Design review of an antibody Fv against a DM13 domain-containing protein

The target is a DM13 domain-containing protein from Hymenobacter, or possibly one domain of it.

Target sequence: MPQLLKYLPLLGLLAAGSTACSSHDDAADPQPAAVTDPATLTTLKTGSVVAQGGTSSKGTLLVARNAAGKELVRLNPDFMTEFHTGSVAIYLARSADQIRVQRAANPANVLKVGVITQNGLQDLVYEGSHAGFTHVVLYCEAAQYNFGAAELK

The site spans loops around G53 to T55, E82 to T85 and E141 to A143, the strand residues Y91, Y139, Q144, Y145 and F147, and two helical arginines, R100 and R103.

Starting Fv: VH: EVKLVESGGGLVKPGGSLKLSCAASGFTFSLSAFSWVRQTPEKRLEWVVSILSDGGKIYLDSVKGRFTVSRDNARNILYLQMTSLRSEDTAMYFCARLLYIKEDNVLVMDVWGAGTSVTVSS VL: DVLMTQTPLSLPVSLGDQASISCRSSQTLEDMDGGLRLDWFLQKPGQSPKLLIYKGSNRFSGVPDRFSGSGSGTDFTLKISRVEAEDLGVYYCFQSLDIPRTFGGGTKLEIK

Co-folded model of the target and the binder:
């Protein structure tokens, strides 16, 4: 679903350019939700990122429910991946396999929970439930390639 | 101006090895992604491998385990180490920059070198 | 693997003609956001490929407006409204949706 960021008039986006990090850019990339106070979260699942394809992806994450009863994925402060090839999408998935393959087999095999442009502590509030999903997958939409996956335990 | 120059091709027997180089200039190499693409004598193009700016690598299955892509960000050189070469690896090898187009969220092969020829023959 | 089939294999034209080149994929090329992961390249004789069109229909910087890309799903078309001598060569479609990334077999645009 489009974020409210799409309603803002954008100064010309940097179309063709370097793969530099966009962290200082006011580009259209969605921003994560405000970080929820840990004291108000109920932890449901946890995971450790295993890098895929030789990327440097690593760190930990969790699936939780906030005080409003909505589910979220928290990327912990040790969470790292790379953004030089664009933003990274975060999916709940039924395996660590390529996101495109899983969706092609059955659209219900994946749930896109958010898009990130920076490392470290972030909350990604999503609609729906983690039930039936076994993994969080880091997916570079620009490259159409998994950067890593975390098995949920 | 953005420029890529391949070198290191040659004639090699099956089972042999070659290391290809791609010297880059005119842009920030360390922030860029790249592909190696080969063109067979029949003029078919085949993607071989991509390497992302963080060093992530995606290989064509038939070369996985035999080819290793690497980058030297200090010298602005992309490498392709080829081992266990087969006759079907005979091709012109191009390096190409993968340009990130932020507005469209895609990587495109916008600049290609002129290629370096690899012949695997007994 | 995604098979990319181009037709025709050879397209003879006179200068000034409209040309139309077809590419068909064995699977949809729409990504998760509905974007088309389909690019077009031109390789002129003795040269490396040059990007013309990306993401189905976007002309790359510096590409003349006589080139246009269209299509959806599995069927894609590159049109050249008025062929010029500099347009002669081999056109390749390319998909970057799936691994391995794959090219079509090429369409040679040549003077009849």
């Amino acid at each position: 679903m489009p974020q409210l960021l799409k309603y803002l008039p954008l100064l010309g986006l940097l179309a063709a350019g370097s793969t530099a990090c966009s962290s200082h850019d006011d580009a259209a990339d969605p921003q994560p939700a405000a970080v929820t106070d840990p004291a108000t979260l109920t932890t449901l699942k946890t995971g450790s990122v295993v890098a895929q394809g030789g990327t440097s992806s690593k760190g930990t994450l969790l699936v939780a429910r906030n005080a409003a009863g909505k589910e979220l994925v928290r990327l912990n402060p040790d969470f790292m991946t790379e953004f030089h090839t664009g933003s990274v999408a975060i999916y709940l998935a039924r395996s660590a396999d390529q996101i495109r393959v899983q969706r092609a087999a059955n659209p219900a095999n994946v749930l896109k929970v958010g898009v990130i442009t920076q490392n470290g502590l972030q909350d990604l509030v999503y609609e729906g439930s983690h039930a039936g999903f076994t993994h969080v997958v880091l997916y570079c939409e620009a490259a159409q390639y998994n950067f890593g996956a975390a098995e949920l335990k | 101006e953005v420029k890529l120059v391949e070198s290191g091709g040659g004639l090699v027997k099956p089972g042999g090895s070659l290391k290809l180089s791609c010297a880059a200039s005119g842009f920030t190499f360390s922030l860029s992604a790249f592909s190696w693409v080969r063109q067979t004598p029949e003029k078919r193009l085949e993607w071989v491998v991509s390497i992302l700016s963080d060093g992530g690598k995606i290989y064509l299955d038939s070369v996985k385990g035999r080819f290793t892509v690497s980058r030297d960000n200090a010298r602005n050189i992309l490498y392709l180490q080829m081992t266990s070469l087969r006759s079907e690896d005979t091709a012109m090898y191009f390096c190409a920059r993968l340009l990130y187009i932020k507005e469209d969220n895609v990587l495109v092969m916008d600049v290609w070198g002129a290629g370096t020829s690899v012949t695997v023959s007994s | 693997d995604v098979l990319m089939t181009q037709t025709p294999l050879s397209l003879p034209v006179s200068l000034g003609d409209q040309a139309s080149i077809s590419c068909r994929s064995s699977q949809t090329l729409e990504d998760m956001d509905g974007g088309l992961r389909l690019d077009w390249f031109l390789q002129k004789p003795g040269q490396s490929p040059k990007l013309l069109i990306y993401k189905g229909s976007n002309r790359f910087s510096g590409v003349p407006d006589r080139f246009s890309g269209s299509g959806s799903g599995t069927d894609f078309t590159l049109k050249i409204s008025r062929v010029e001598a500099e347009d002669l060569g081999v056109y390749y479609c390319f998909q970057s949706l799936d691994i391995p990334r794959t090219f079509g077999g090429g369409t040679k645009l040549e003077i009849k």

Binder residues carry VH or VL, and residues without a prefix belong to the target. Numbering runs sequentially along each chain. At the start, CDR-H2 faces E82, H84 and the aromatic pair Y145 and F147. CDR-H3 lies against A142 and A143, and VL reaches both arginines. All structures and effects on binding are computed, and none has been tested experimentally.

1. The first candidate combines VH S53Y with VL L97Y and is predicted to bind worse than the starting design. VH S53 originally hydrogen-bonds to H84, while VL L97 rests against R100 and Q144. The mutant has no reliable placement on the target. Either tyrosine may be too bulky, but their effects cannot be separated.

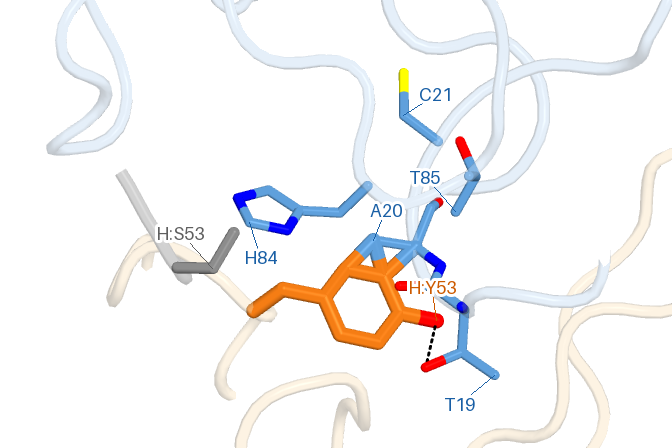
VH S53Y near H84 and T85, with the old side chain gray, the new one orange and target residues blue. In every panel, a dashed line is a polar contact in that particular model; the text goes by what most predictions agree on, which may be fewer bonds.

2. VH L52V with VH I101G registers a large drop in predicted affinity. VH L52 sits against T85, Y145 and F147 in the starting design, whereas VH I101 makes no lasting contact. The new binding arrangement is uncertain. Valine may be too short to reach the aromatic rings, or glycine may loosen CDR-H3.

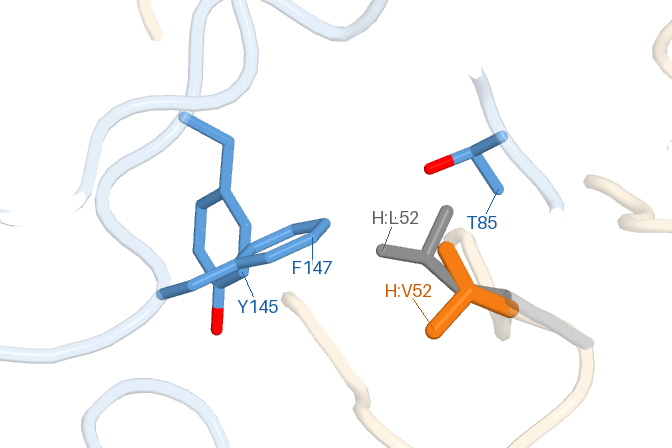
VH L52V overlaid on the earlier design's pose, beside T85, Y145 and F147.

3. The main point about VH L31A with VL M32E is that it strengthens the modeled interaction. VL M32 lies against Y91, I99 and R103. The glutamate forms a salt bridge with R103 and a hydrogen bond to Q144, which plausibly outweigh its closeness to the acidic E141. VH A31 loses a backbone hydrogen bond to T19 and only grazes H84. As the binder shifts, a backbone bond to R100 passes from VL T28 to VL L97. Both mutations are carried forward.

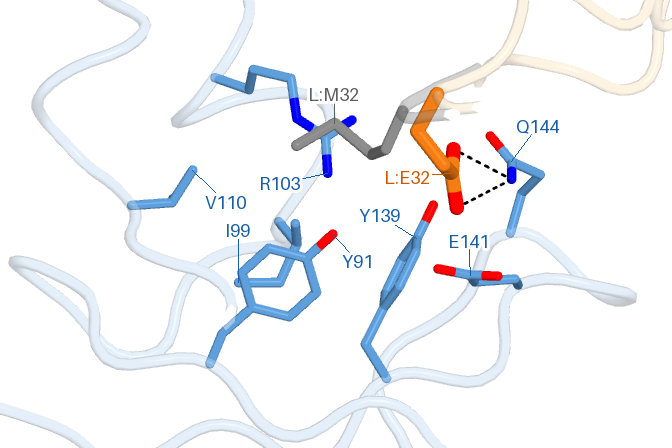
VL M32E among Y91, I99, R103, Y139, E141 and Q144.

4. When VH D54G and VL L97A are modeled, the complex is greatly stabilized. VH D54 holds a negative charge close to E82, and glycine presumably relieves that repulsion. VL A97 still touches R100 but gives up the leucine's contact with Q144, and the backbone bond to R100 returns to VL T28 as the binder resettles. Either mutation could supply the gain, and both are kept.

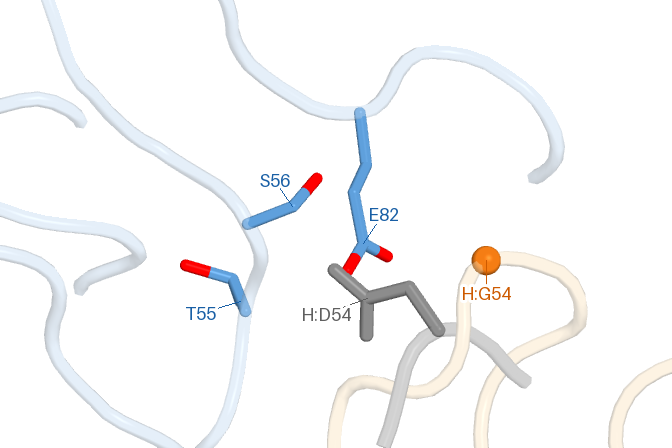
VH D54G beside T55, S56 and E82.

5. VH G56V with VH L107I makes the binder a far poorer predicted partner than the best design so far. Where VH G56 only brushes the surface, valine presses against G53, T55, Y145 and F147. VH I107 trades T85 for T19. The binder moves, parting VH L52 from Y145 and VH S53 from H84, so the added bulk may displace useful contacts.

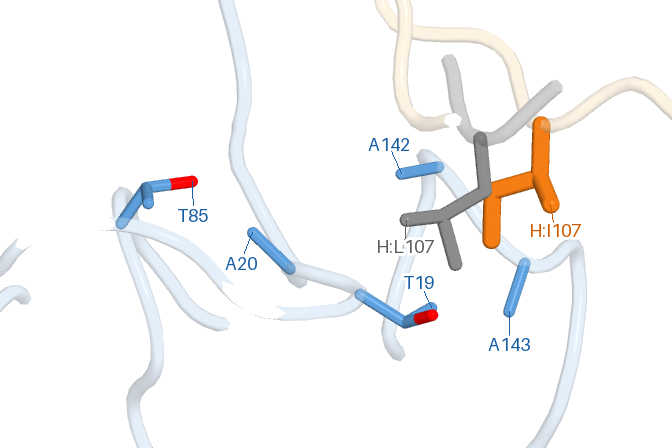
VH L107I with T19, T85, A142 and A143.

6. If VH S53D and VH L107D are made, the binder is expected to bind about equally well. Both aspartates hydrogen-bond to H84, while the contacts of VH L107 with T85, A142 and A143 disappear. New polar bonds may offset the lost nonpolar packing. Neither mutation is kept.

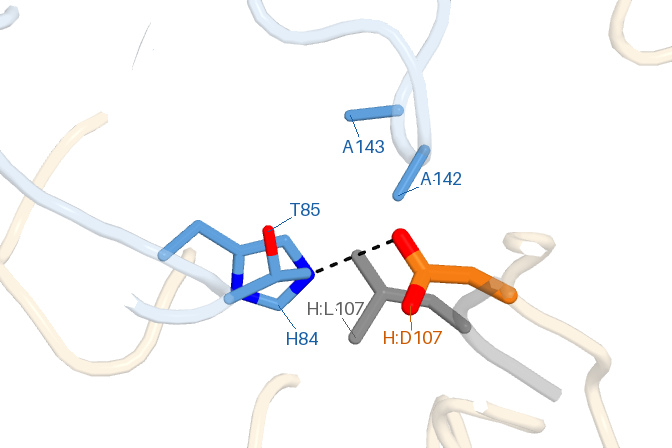
VH L107D with H84, T85, A142 and A143.

7. Against the best design so far, VH L52F with VH N105Y is predicted to bind far worse. VH L52 fits against T85, Y145 and F147, and VH N105 against A142, but the mutant cannot be placed with confidence. The rings may crowd these surfaces. Together with candidate 2, this hints that VH position 52 needs the size and shape of leucine.

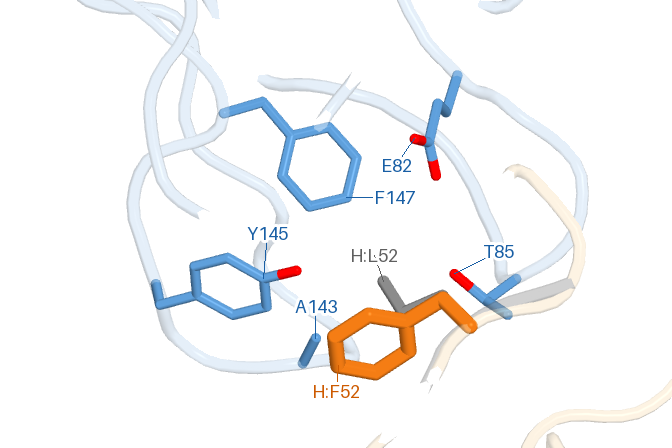
VH L52F overlaid on the earlier design's pose, near E82, T85, Y145 and F147.

8. For VH S53P with VL E30F, predicted affinity is essentially flat. Although the binder shifts, proline touches H84 as serine does, and VL F30 keeps the backbone hydrogen bond to R100. A main-chain bond can survive a change of side chain, which may explain the tolerance. The best design so far is unchanged.

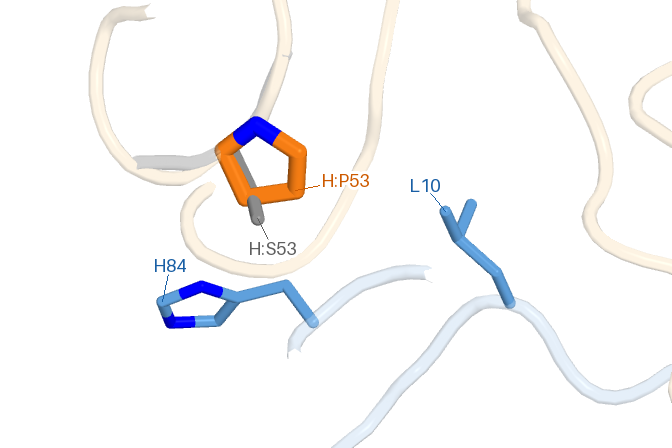
VH S53P near L10 and H84, with the old binder overlaid on the new pose.

9. What matters about VH D104Y with VL R101Y is that it strengthens the predicted interaction. Neither residue at VH position 104 makes a stable contact, and VL Y101 bonds to the A143 backbone just as arginine does, so the local contacts do not explain the gain. It may come from a shift that adds a backbone bond between VH K57 and the target's G54, lets VL E32 hydrogen-bond to Y139, and separates VL D33 from E141. Both mutations are carried forward.

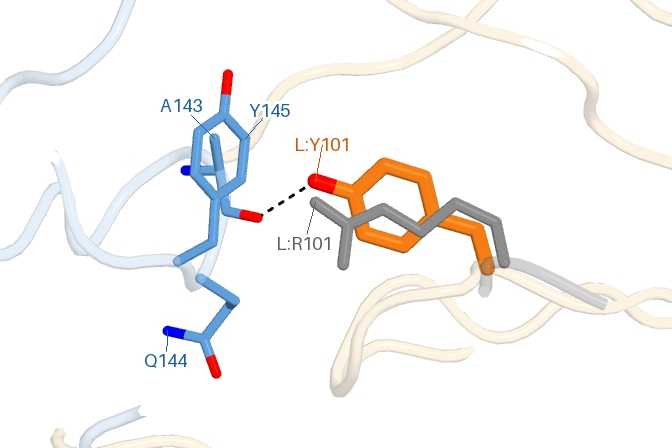
VL R101Y beside A143, Q144 and Y145.

10. Modeling VH S32N with VH G56Y gives a strongly destabilized complex. In the best design so far, VH S32 has no regular contact and the VH G56 backbone hydrogen-bonds to E82. No dependable pose emerges for the mutant. As with valine in candidate 5, there may be too little room for a side chain at VH position 56.

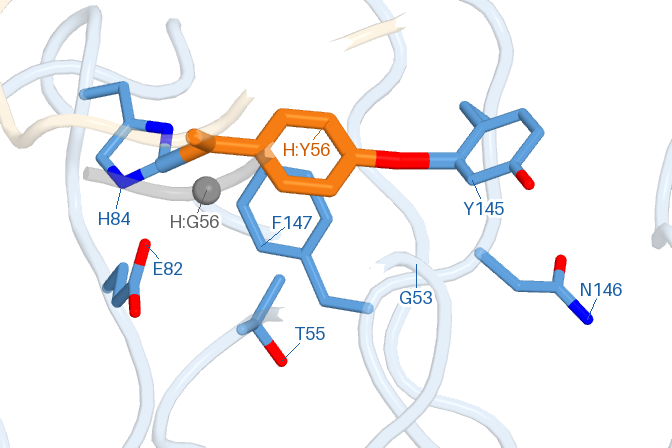
VH G56Y among G53, T55, E82, H84, Y145 and F147.

11. VL D98E with VL Y101D leaves the binder with much weaker predicted binding. VL D98 forms a salt bridge with R100, which the longer glutamate loses despite having the same charge. VL D101 loses the bond to the A143 backbone, and the shifted binder also sheds backbone bonds from VH G56, VH K57 and VL T28. Side-chain reach probably matters at one or both mutated positions.

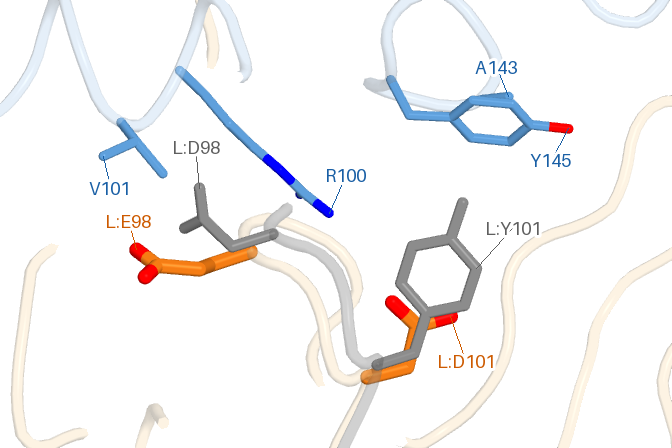
VL D98E and VL Y101D with the target's R100, V101, A143 and Y145.

12. If VH Y104H and VH N105L are introduced, binding is expected to be far worse. VH position 104 still has no steady partner. VH N105 rests on A142, whereas leucine only skims S87, E141 and A142. Hydrogen bonds to H84, G54 and Y139 vanish elsewhere, suggesting that a change in CDR-H3 can unseat both chains.

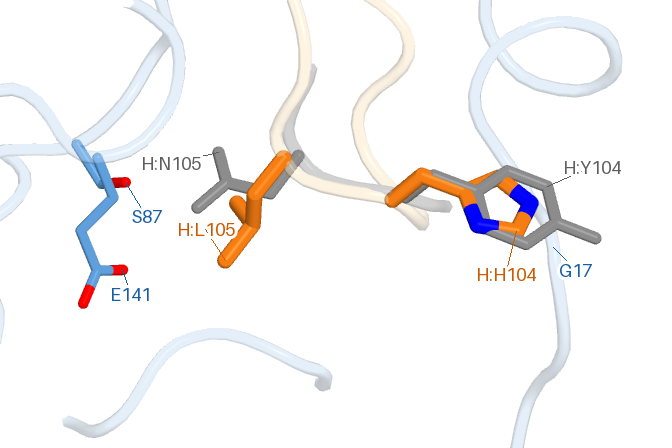
VH N105L and VH Y104H near G17, S87 and E141, with the old binder overlaid on the new pose.

13. VL E32T with VL A97Y falls far below the best design so far in predicted binding. Threonine still touches R103 but loses the salt bridge and the hydrogen bonds to Y139 and Q144, likely because it is short and uncharged. VL Y97 makes only glancing contact, and R100 loses its backbone partners at VL positions 28, 30 and 97.

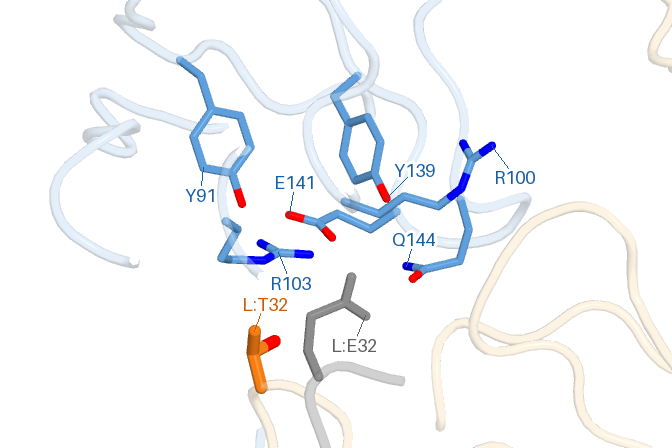
VL E32T among Y91, R100, R103, Y139, E141 and Q144.

14. With VH G54H and VL E32Q, computed affinity is sharply down. Glutamine is close to glutamate in size, yet it loses the links to R103, Y139 and Q144, which suggests a role for the charge. Histidine gains a bond to the G53 backbone and lies against T55, E82, Y145 and F147. However, the backbone bonds from VH G56 to E82 and VH K57 to G53 are lost, so these new contacts may come at a price.

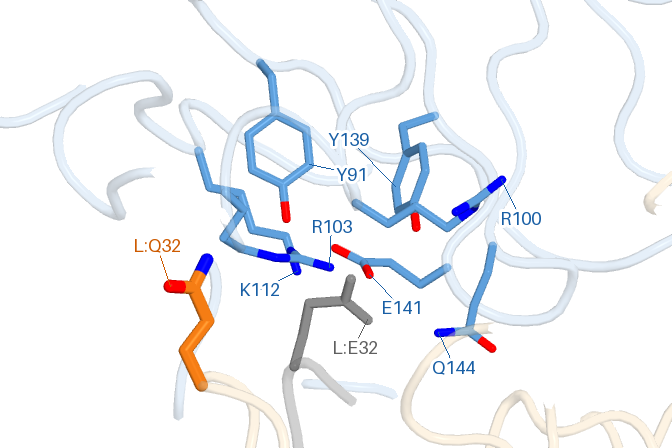
VL E32Q with Y91, R103, K112, Y139 and Q144.

15. The thing to know about VH N105L with VL D31S is that it greatly weakens the modeled interaction. Leucine again loosens the contact with A142, and serine loses the faint contact of VL D31 with R100. Hydrogen bonds from VH S53 to H84 and VH G56 to E82 also go. VH N105L is the common factor with candidate 12, although it is never tested alone.

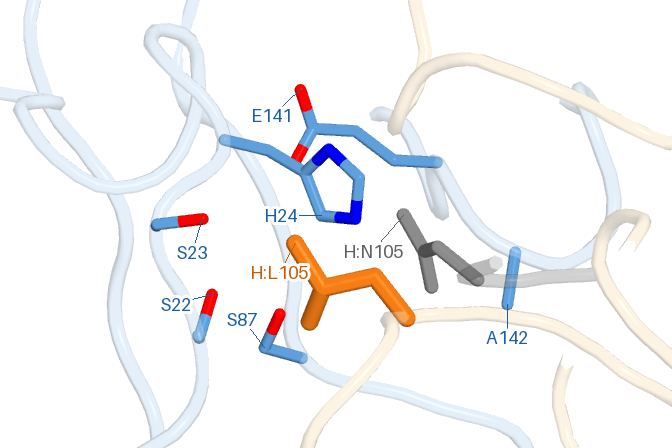
VH N105L near S23, H24, S87, E141 and A142.

16. When VH A31T and VL A97Y are modeled, the complex is heavily destabilized. Threonine adds only a light touch on A16. Tyrosine lies against R100 and hydrogen-bonds to it, but the backbone bonds from VL positions 28, 30 and 97 are lost again. A side-chain bond appears to be a poor substitute for that arrangement.

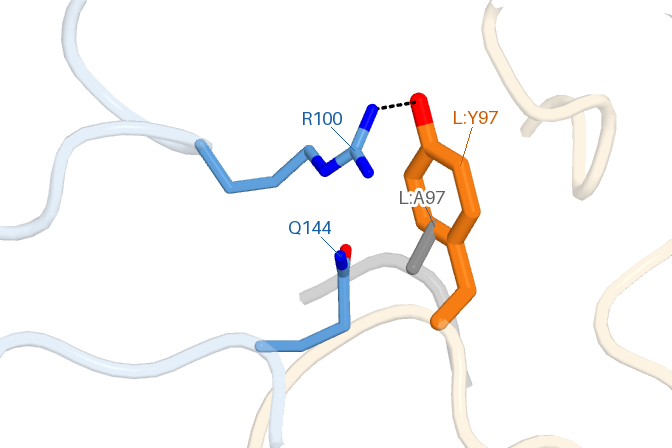
VL A97Y beside R100 and Q144.

17. VH L107I with VL A97Q makes the binder bind far worse in the prediction. Isoleucine keeps the leucine's contacts with T85, A142 and A143, so those offer no explanation. Glutamine loses the backbone bond of VL A97 to R100. The binder shifts, breaking backbone bonds to E82 and G54 and bringing VL D33 back near E141, which may add to the loss.

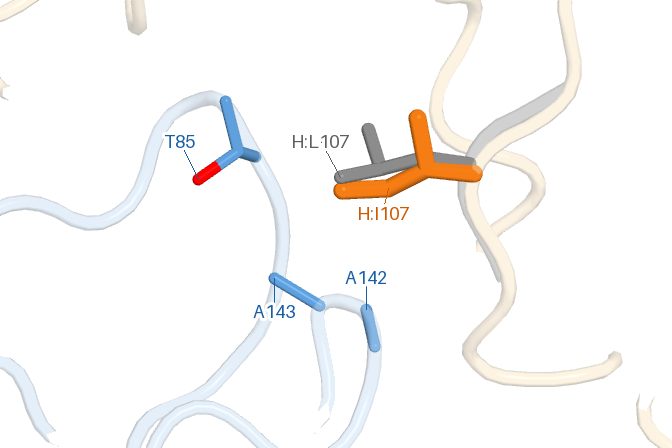
VH L107I near T85, A142 and A143, with the old binder overlaid on the new pose.

The best design overall is candidate 9, which carries VH L31A, VH D54G, VH D104Y, VL M32E, VL L97A and VL R101Y. It is predicted to bind far better than the starting design, and its interface is modeled with confidence.

Final Fv: VH: EVKLVESGGGLVKPGGSLKLSCAASGFTFSASAFSWVRQTPEKRLEWVVSILSGGGKIYLDSVKGRFTVSRDNARNILYLQMTSLRSEDTAMYFCARLLYIKEYNVLVMDVWGAGTSVTVSS VL: DVLMTQTPLSLPVSLGDQASISCRSSQTLEDEDGGLRLDWFLQKPGQSPKLLIYKGSNRFSGVPDRFSGSGSGTDFTLKISRVEAEDLGVYYCFQSADIPYTFGGGTKLEIK

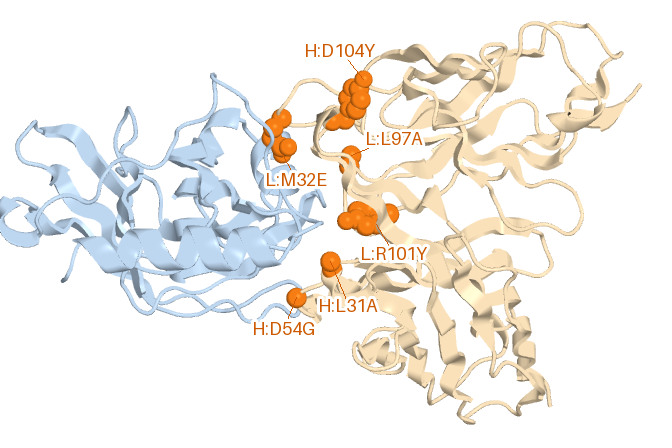
The whole final complex, with the target pale blue, the binder pale orange and side chains that differ from the start as orange spheres.

Every candidate changes two residues, so preferences at single positions are inferences. On the VL side, the predictions favor acids matched to the target's arginines: glutamate at VL 32 for R103, Y139 and Q144, and aspartate at VL 98 for R100. They favor a small alanine at VL 97, where the backbone joins those of VL T28 and VL E30 in holding R100. VL R37 bonds to the backbone of E141 and A142, and VL 101 suits a long hydrogen-bond donor, such as tyrosine, that reaches A143.

On the VH side, the predictions favor glycine at VH 54 and VH 56, which probably lets the CDR-H2 backbone approach E82 and the target's G53 and G54. Leucine at VH 52 covers H84 and F147, while VH I58 and VL I99 cover Y145. VH Y100, VH N105 and VH L107 gather around A142. There is some latitude at VH 53 and VL 30, and aspartate at VH 107 is tolerated alongside VH S53D.

The predictions argue against an acid or a bulky residue at VH 54, added bulk at VH 56 or VL 97, resizing VH L52, and removing the charge of VL E32. Leucine at VH 105 and isoleucine at VH 107 also appear only in much poorer candidates. Above all, they favor preserving the backbone hydrogen bonds over adding side-chain contacts that displace them.